Scientist: A phenylalanine on a strand, with a helix alongside, marks the site on this bacterial DUF4160 domain-containing protein. The binder is an antibody Fv.

The target sequence is: MKATLRYFSKNRIQGRYVVELSIHEVAESRKYPDGIKYGLICRDLGTGDYVLMDNHHPKGPHVHVNDTEFTYDYVSDDQLIEDFKMLVLKELGLKL

The starting design is: VH: QVQLVQSGAEVKKPGSSVKVSCKASGGTFSDYAYNWVRQAPGQGLEWMGGISAYLDKANYAQKFQGRVTITADKSTSTAYMELSSLRSEDTAVYYCAREYKSTLTPTYGMGVWGQGTTVTVSS VL: QSVLTQPPSASGTPGQRVTISCSGSSSNIRPNGVNWYQQLPGTAPKLLIYDNNKRPSGVPDRFSGSKSGTSASLAISGLQSEDEADYYCAAREYNLPVMVFGGGIKLTVL

Predicted complex (target, then binder):
Amino acid sequence: MKATLRYFSKNRIQGRYVVELSIHEVAESRKYPDGIKYGLICRDLGTGDYVLMDNHHPKGPHVHVNDTEFTYDYVSDDQLIEDFKMLVLKELGLKL
Amino acid sequence: QVQLVQSGAEVKKPGSSVKVSCKASGGTFSDYAYNWVRQAPGQGLEWMGGISAYLDKANYAQKFQGRVTITADKSTSTAYMELSSLRSEDTAVYYCAREYKSTLTPTYGMGVWGQGTTVTVSS
Amino acid sequence: QSVLTQPPSASGTPGQRVTISCSGSSSNIRPNGVNWYQQLPGTAPKLLIYDNNKRPSGVPDRFSGSKSGTSASLAISGLQSEDEADYYCAAREYNLPVMVFGGGIKLTVL
Repeated sequence: MKATLRYFSKNRIQGRYVVELSIHEVAESRKYPDGIKYGLICRDLGTGDYVLMDNHHPKGPHVHVNDTEFTYDYVSDDQLIEDFKMLVLKELGLKL
Repeated sequence: QVQLVQSGAEVKKPGSSVKVSCKASGGTFSDYAYNWVRQAPGQGLEWMGGISAYLDKANYAQKFQGRVTITADKSTSTAYMELSSLRSEDTAVYYCAREYKSTLTPTYGMGVWGQGTTVTVSS
Repeated sequence: QSVLTQPPSASGTPGQRVTISCSGSSSNIRPNGVNWYQQLPGTAPKLLIYDNNKRPSGVPDRFSGSKSGTSASLAISGLQSEDEADYYCAAREYNLPVMVFGGGIKLTVL
């Protein structure tokens, strides 16, 4: 299955947070019905807390925050990144 | 068991506003998204908008953009829908509905429904 | 006019299997999950199927959903008189955080 990179960044912020954003266009399939494959994570190395949004097989779309898991319905790359930034600010106190 | 209890019926004049409440009980309010769906007499269901209580982020159907405001109050476990500039065509039953699963997106699947609130707009 | 098209009515007899349809497009049903709702007369809607074919807790397995391309179907096996209701499909619209309903289909149990 051919994947086309749409967006990738990996940064360490304030010597404390690791942020990785990965978005690929993939063929529409049962595994990726939106035609998109993404993985977004921010980890606070000081506390071990993290915000994760990904849709990788086999688990499919999920969000992990404060021991709570949410489902997530992809709309667009811009919306995905906006929602991720809102979660990171809310849960980790980091403005991206 | 999760329940959604809505505020009572309203009779309104054209040009006014209505604010309908939807109180959730029996679950963790802030982990869910809440939708508003209306149904005019003899008509089908119409999605108006919804809110992620966790993100405090609302999305609206284009038809209602600018007239509807959807909010969530975590301290009272209550969602609200306010519709302004009422017209006779807004006469309908207004339902609130909670998403079936914990989700950040209010478009996944509405698993728990309130009893409905009848809003009548007449002169 | 609804973006998702359903026939206005369907009928069946007790014990039979009925399939009701929902036609959409490449902008809604094809890329997005389909939900099905039942509305008994005078009551609020009830979720029967979400994400194409998944049943919420408490929905009997005689209700099943499927999707092919731009169309979705709800099947009801072992039809019962209490299944007489309106049935709505719903899906998200492409690249928008908005939900659309079909026009609904009245199922009569003869």

Colleague: Structures and binding changes alike are computed predictions here, not laboratory measurements. H: and L: mark the antibody's heavy and light chains, target residues have no prefix, and numbering is sequential along each chain. Each mutant is built on and compared with the current lead, initially the starting design.

Scientist: What does H:K57S do in CDR-H2?

Colleague: Its predicted effect is strongly negative. The lysine forms salt bridges with E82 and D83 and lies against M86 on the target helix. With serine, the antibody cannot be placed reliably. A short, neutral side chain presumably cannot replace that pairing with the helix's acids.

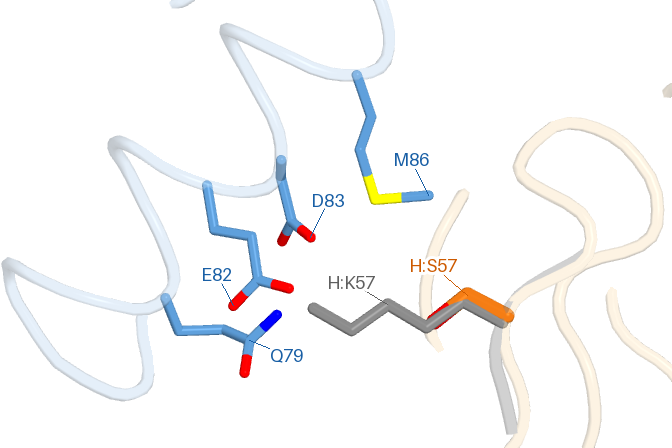
H:K57S near Q79, E82, D83 and M86, with the old side chain gray, the new one orange and target residues blue. These views use one predicted model apiece and draw its polar contacts as dashes; the text follows the consensus of the predictions, so the two can differ.

Scientist: And H:L104I+L:L96W, in CDR-H3 and CDR-L3?

Colleague: Together they are predicted to be neutral, so neither is kept. Isoleucine preserves leucine's backbone hydrogen bond with T71 and its contacts with V63, F70 and Y72. It loses L87, while H:K101 gains contact with T71. At L:96, either side chain only grazes V75. The hydrophobic patch seems to tolerate leucine's isomer, at least in this pairing.

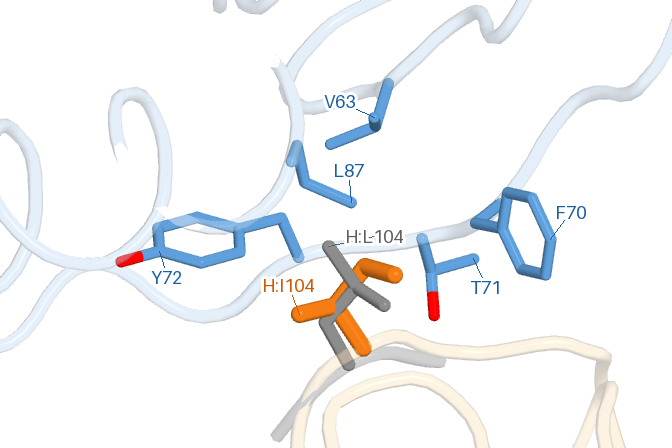
H:L104I among V63, F70, T71, Y72 and L87.

Scientist: How about H:L55H+H:Y108T, in CDR-H2 and CDR-H3?

Colleague: The pair has a large negative predicted effect. H:L55 rests against D83, M86 and L87, whereas H:Y108 just brushes T71. The mutant has no dependable modelled position. Losing the leucine's nonpolar contact is a plausible cause, but this mutant cannot separate the two mutations.

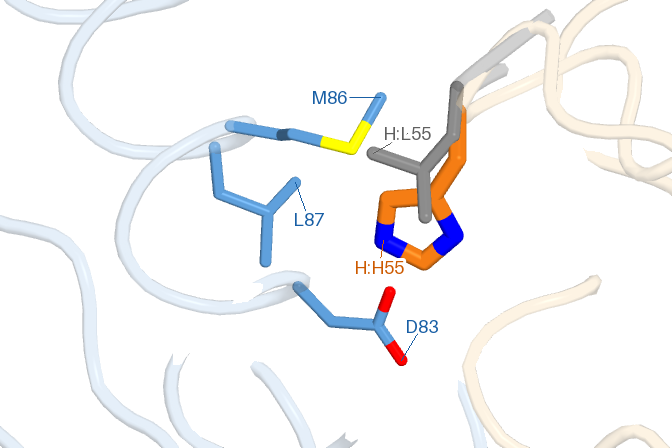
H:L55H laid onto the earlier design's pose, beside D83, M86 and L87.

Scientist: What happens with H:T103V in CDR-H3?

Colleague: The predicted effect is negative. Threonine sits against T71 and hydrogen-bonds to both its backbone and its side chain. Valine has nearly the same shape, with a methyl replacing the hydroxyl. Its placement is uncertain, but the comparison suggests that the hydroxyl matters.

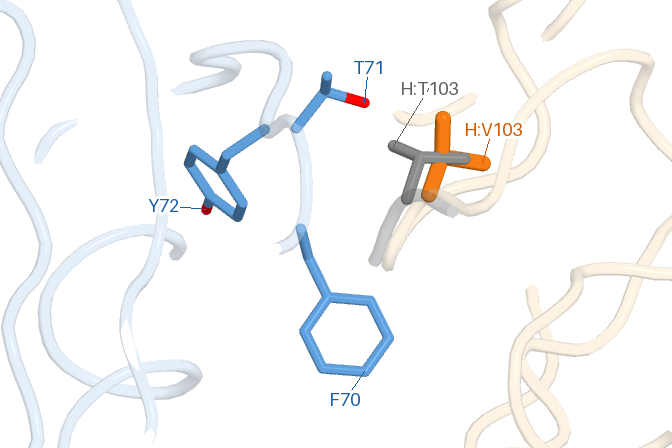
H:T103V with F70, T71 and Y72.

Scientist: And H:T105P, in the same loop?

Colleague: Strongly negative, by the prediction. This threonine lies along Y72 and D73 and hydrogen-bonds to the D73 backbone. No trustworthy arrangement emerges for the mutant. Proline lacks both a hydroxyl and a backbone NH, and its ring may also bend the loop unfavorably.

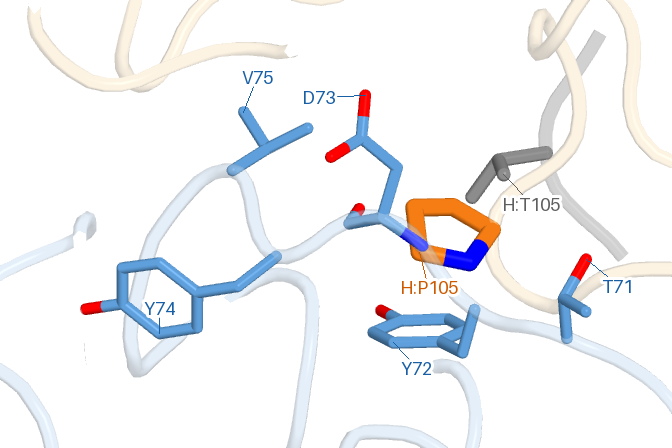
H:T105P laid onto the earlier design's pose, along T71, Y72, D73, Y74 and V75.

Scientist: What about H:S102Q+L:P31R, in CDR-H3 and CDR-L1?

Colleague: The predicted effect is positive, and this mutant becomes the current lead. Glutamine keeps serine's backbone hydrogen bonds with T71 and adds a bond to the E69 backbone, probably through its longer reach. The light-chain proline only skims D34, and arginine similarly skims P33 and D34. The new bond is suggestive, but the credit so far belongs to the pair.

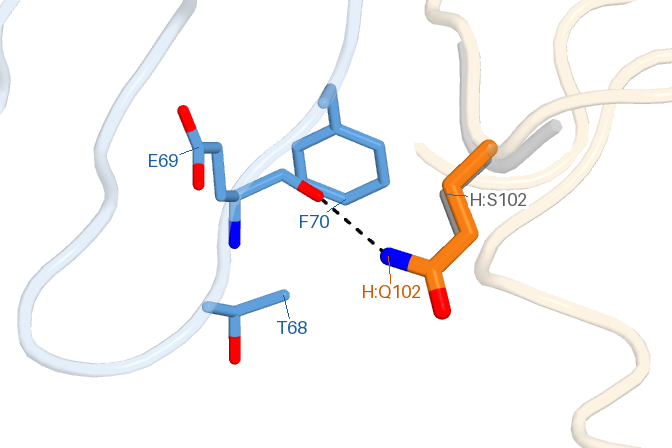
H:S102Q beside T68, E69 and F70.

Scientist: How does H:L55W fare in CDR-H2?

Colleague: It has a strongly negative predicted effect. Leucine's fit against D83, M86 and L87 gives way to a complex too uncertain to interpret. Tryptophan is hydrophobic too, but its broad, rigid rings may not suit this spot on the helix.

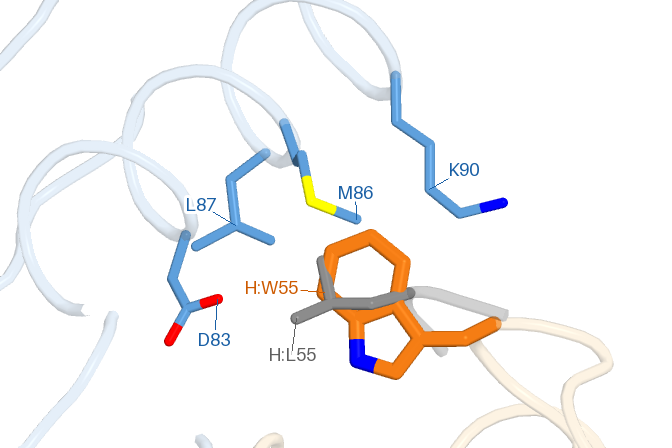
H:L55W against D83, M86, L87 and K90.

Scientist: What does L:R92Y do in CDR-L3?

Colleague: The prediction is sharply negative. Arginine contacts D73 and V75, forms a salt bridge with D73 and hydrogen-bonds to the Y74 backbone. Where tyrosine would sit is unresolved. It lacks the positive charge and flexible reach that seem to suit this acidic loop.

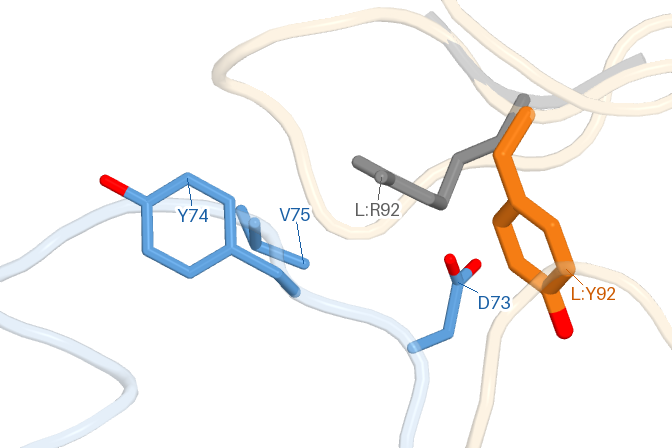
L:R92Y laid onto the earlier design's pose, near D73, Y74 and V75.

Scientist: And H:K57L, back in CDR-H2?

Colleague: A large negative effect is predicted. In the current lead, lysine hydrogen-bonds to Q79 as well as pairing with E82 and D83 and touching M86. The leucine mutant cannot be positioned with confidence. Since both serine and leucine fare badly, the likely requirement is a positive charge on a long side chain.

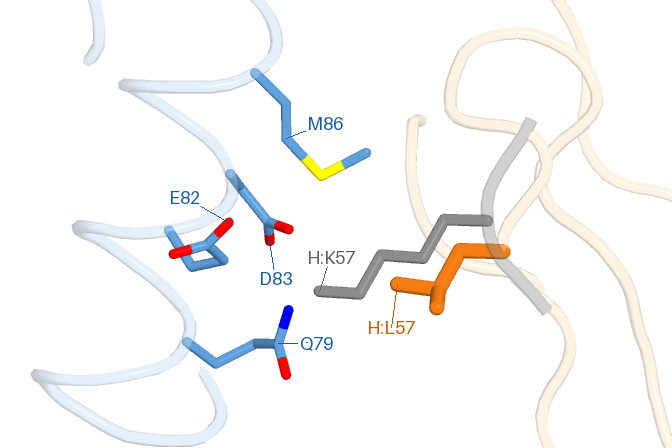
H:K57L with Q79, E82, D83 and M86.

Scientist: What comes of L:P97A in CDR-L3?

Colleague: Its predicted effect is negative. Alanine touches V75 as proline does, and L:Y94 gains contact with D34 and Y74, so no lost contact explains the result. Proline's rigidity may help hold the loop in shape.

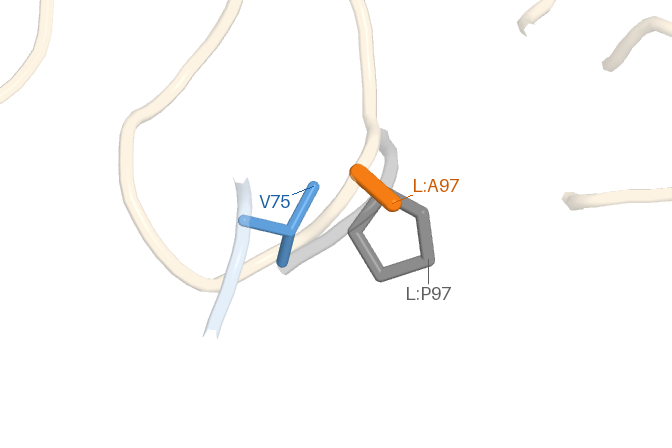
L:P97A next to V75.

Scientist: Suppose L:R31P restores the starting proline in CDR-L1?

Colleague: The predicted effect is neutral, and the current lead keeps arginine. Its glancing contacts with P33 and D34 disappear, and proline makes no consistent contact. This mutant is simply the start plus H:S102Q, so glutamine appears to account for that pair's gain.

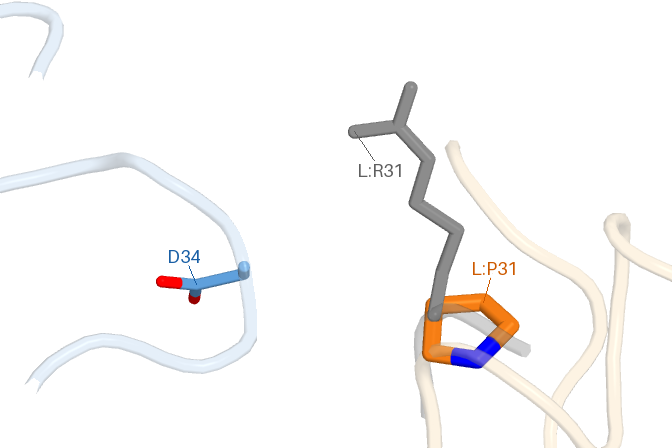
L:R31P near D34.

Scientist: What about H:L55H on its own?

Colleague: Alone, its predicted effect is strongly negative. Leucine's contacts with D83, M86 and L87 are replaced by no well-defined arrangement. Histidine is therefore enough to cause a large setback without H:Y108T, perhaps because a flat, polar ring matches M86 and L87 poorly.

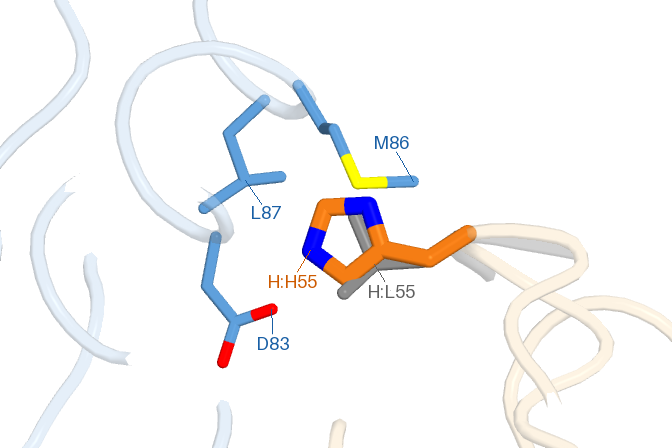
H:L55H beside D83, M86 and L87.

Scientist: And H:D31N in CDR-H1?

Colleague: That comes out positive in the prediction and joins the current lead. Both residues lie against F70, so the contacts do not explain the gain. Asparagine keeps the size while removing a negative charge, which may help near a target surface rich in acids.

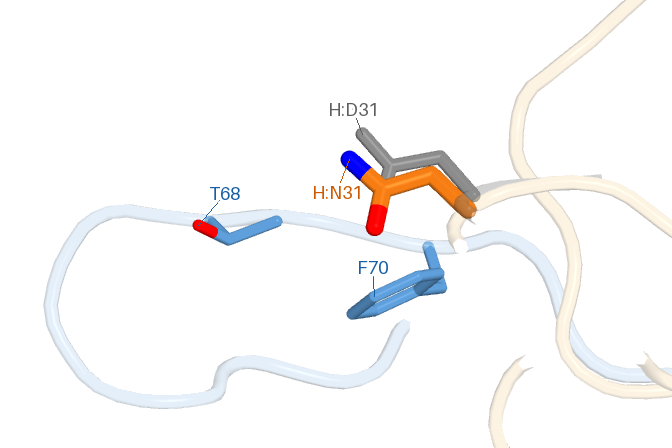
H:D31N with T68 and F70.

Scientist: How does H:L55V compare?

Colleague: The predicted effect is large and negative. Valine keeps M86 but loses D83 and L87. Elsewhere, H:Q102 gains contact with F70, and H:T105 switches its hydrogen bond from the backbone of D73 to the side chain. Valine seems too short. Taken with histidine and tryptophan, it suggests that this position needs leucine's particular shape as well as its nonpolar character.

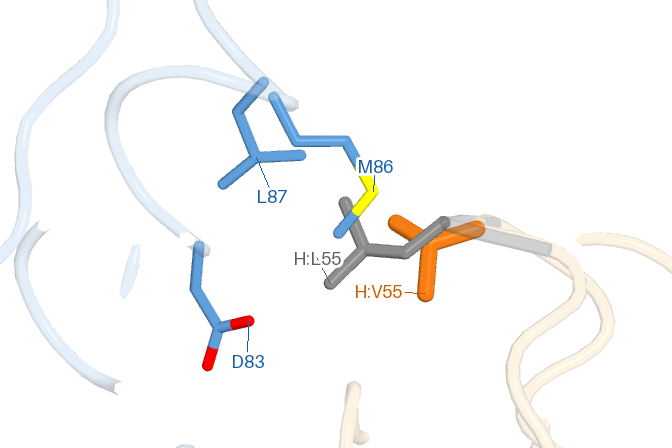
H:L55V facing D83, M86 and L87.

Scientist: What about its neighbor, with H:Y54E?

Colleague: The prediction is heavily negative. Tyrosine spans F70 on the strand and L87, K90 and E91 on the helix, hydrogen-bonding to E91. The mutant's binding geometry is unclear. Glutamate removes the aromatic surface and could bring a repelling charge close to E91.

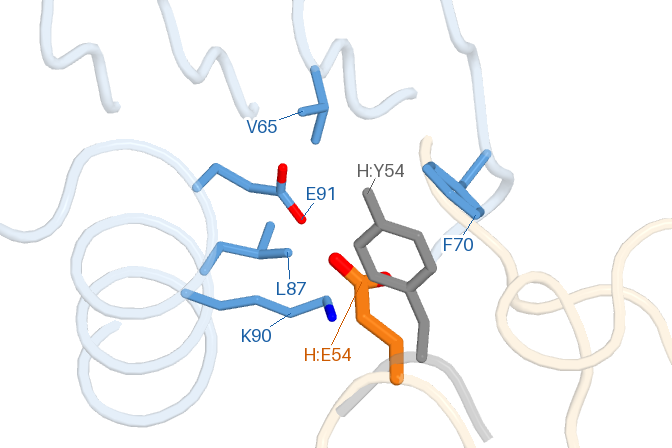
H:Y54E laid onto the earlier design's pose, among V65, F70, L87, K90 and E91.

Scientist: What does L:Y94S do in CDR-L3?

Colleague: It has a positive predicted effect and is carried into the current lead. Tyrosine leans on D34 and hydrogen-bonds to its backbone, whereas serine has no persistent target contact. Meanwhile, H:T105 gains a hydrogen bond to the D73 side chain. Removing the ring may let the loops settle better, though that is an inference.

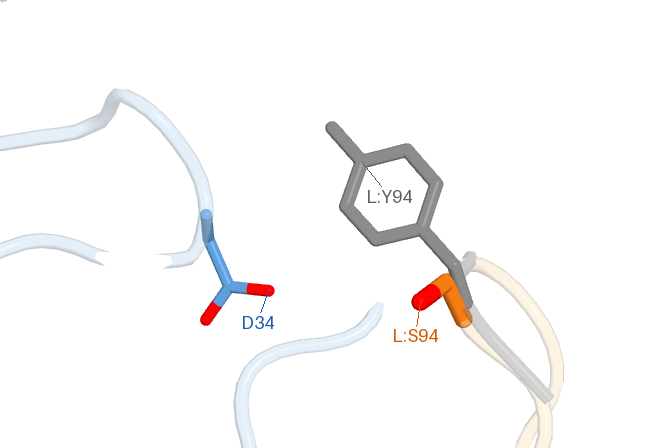
L:Y94S near D34.

Scientist: And H:N31D, returning aspartate to CDR-H1?

Colleague: The predicted effect is negative, so asparagine stays. It rests against F70, which aspartate now scarcely reaches, although H:Q102 picks up contact with that ring. The exchange favors the neutral amide in both directions, consistent with a cost for negative charge here.

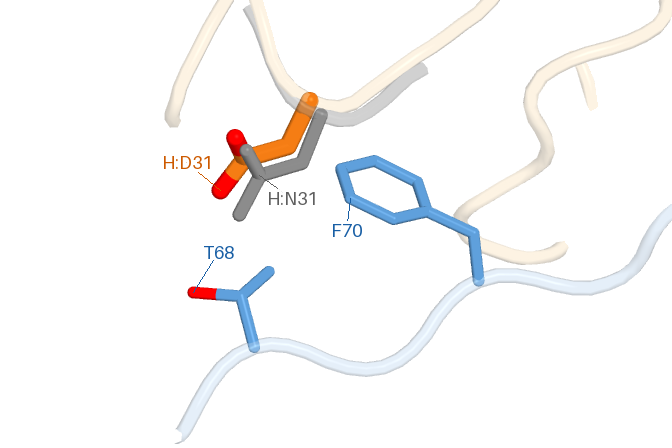
H:N31D beside T68 and F70.

Scientist: What happens with L:R31Y in CDR-L1?

Colleague: A negative effect is predicted, and arginine is retained. In the current lead it lies against E28 and forms a salt bridge with it, while tyrosine touches P33 instead. Losing that bridge may explain the drop. Proline's neutral result comes from an earlier lead without the bridge, so arginine's value may depend on the surrounding design.

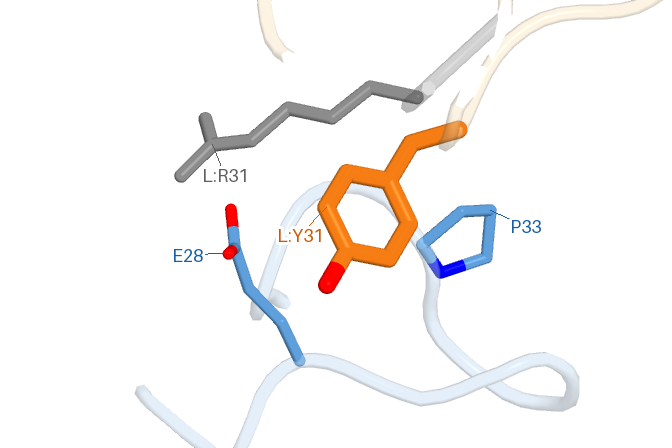
L:R31Y with E28 and P33.

Scientist: Which design ranks highest overall?

Colleague: The one carrying H:D31N+H:S102Q+L:P31R+L:Y94S. Relative to the start, the predicted effect is strongly positive, and the interface is modelled with moderate confidence.

Its sequence is: VH: QVQLVQSGAEVKKPGSSVKVSCKASGGTFSNYAYNWVRQAPGQGLEWMGGISAYLDKANYAQKFQGRVTITADKSTSTAYMELSSLRSEDTAVYYCAREYKQTLTPTYGMGVWGQGTTVTVSS VL: QSVLTQPPSASGTPGQRVTISCSGSSSNIRRNGVNWYQQLPGTAPKLLIYDNNKRPSGVPDRFSGSKSGTSASLAISGLQSEDEADYYCAARESNLPVMVFGGGIKLTVL

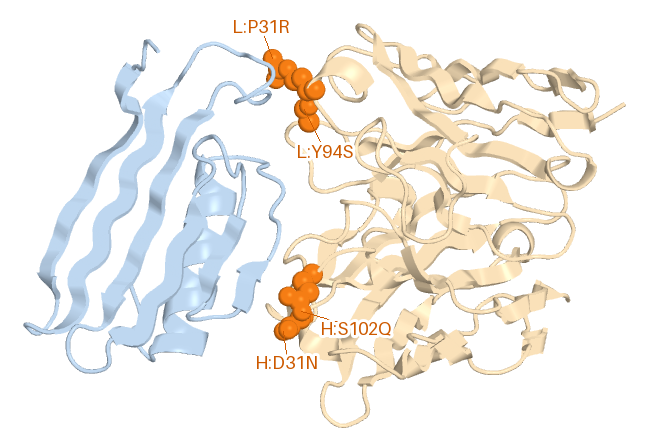
The whole final complex, with the target pale blue, the binder pale orange and side chains that differ from the start as orange spheres.

Scientist: So what does this target want from a binder?

Colleague: The predictions favor a CDR-H3 that hydrogen-bonds along the stretch from E69 to D73. That means glutamine at H:102 to reach the E69 backbone, and threonines at H:103 and H:105 for T71 and D73. Between them, an aliphatic H:104, leucine or possibly isoleucine, meets V63, F70 and Y72.

On the helix, they favor aromatic H:Y54, leucine specifically at H:55, and the long, positive H:K57 facing D83. Beside F70, neutral H:N31 is preferred to aspartate. The light chain does best with L:R92 at D73 and Y74, proline at L:97 against V75, a small serine at L:94, and L:R31 where it can reach E28.

They disfavor removing the positive charges at H:57 and L:92, placing acids at H:31 or H:54, shrinking H:55 or giving it a ring, and trading the CDR-H3 hydroxyls for valine or proline. Extra contact is not automatically useful either: at L:94, the predictions prefer a small side chain to a large one that touches the target.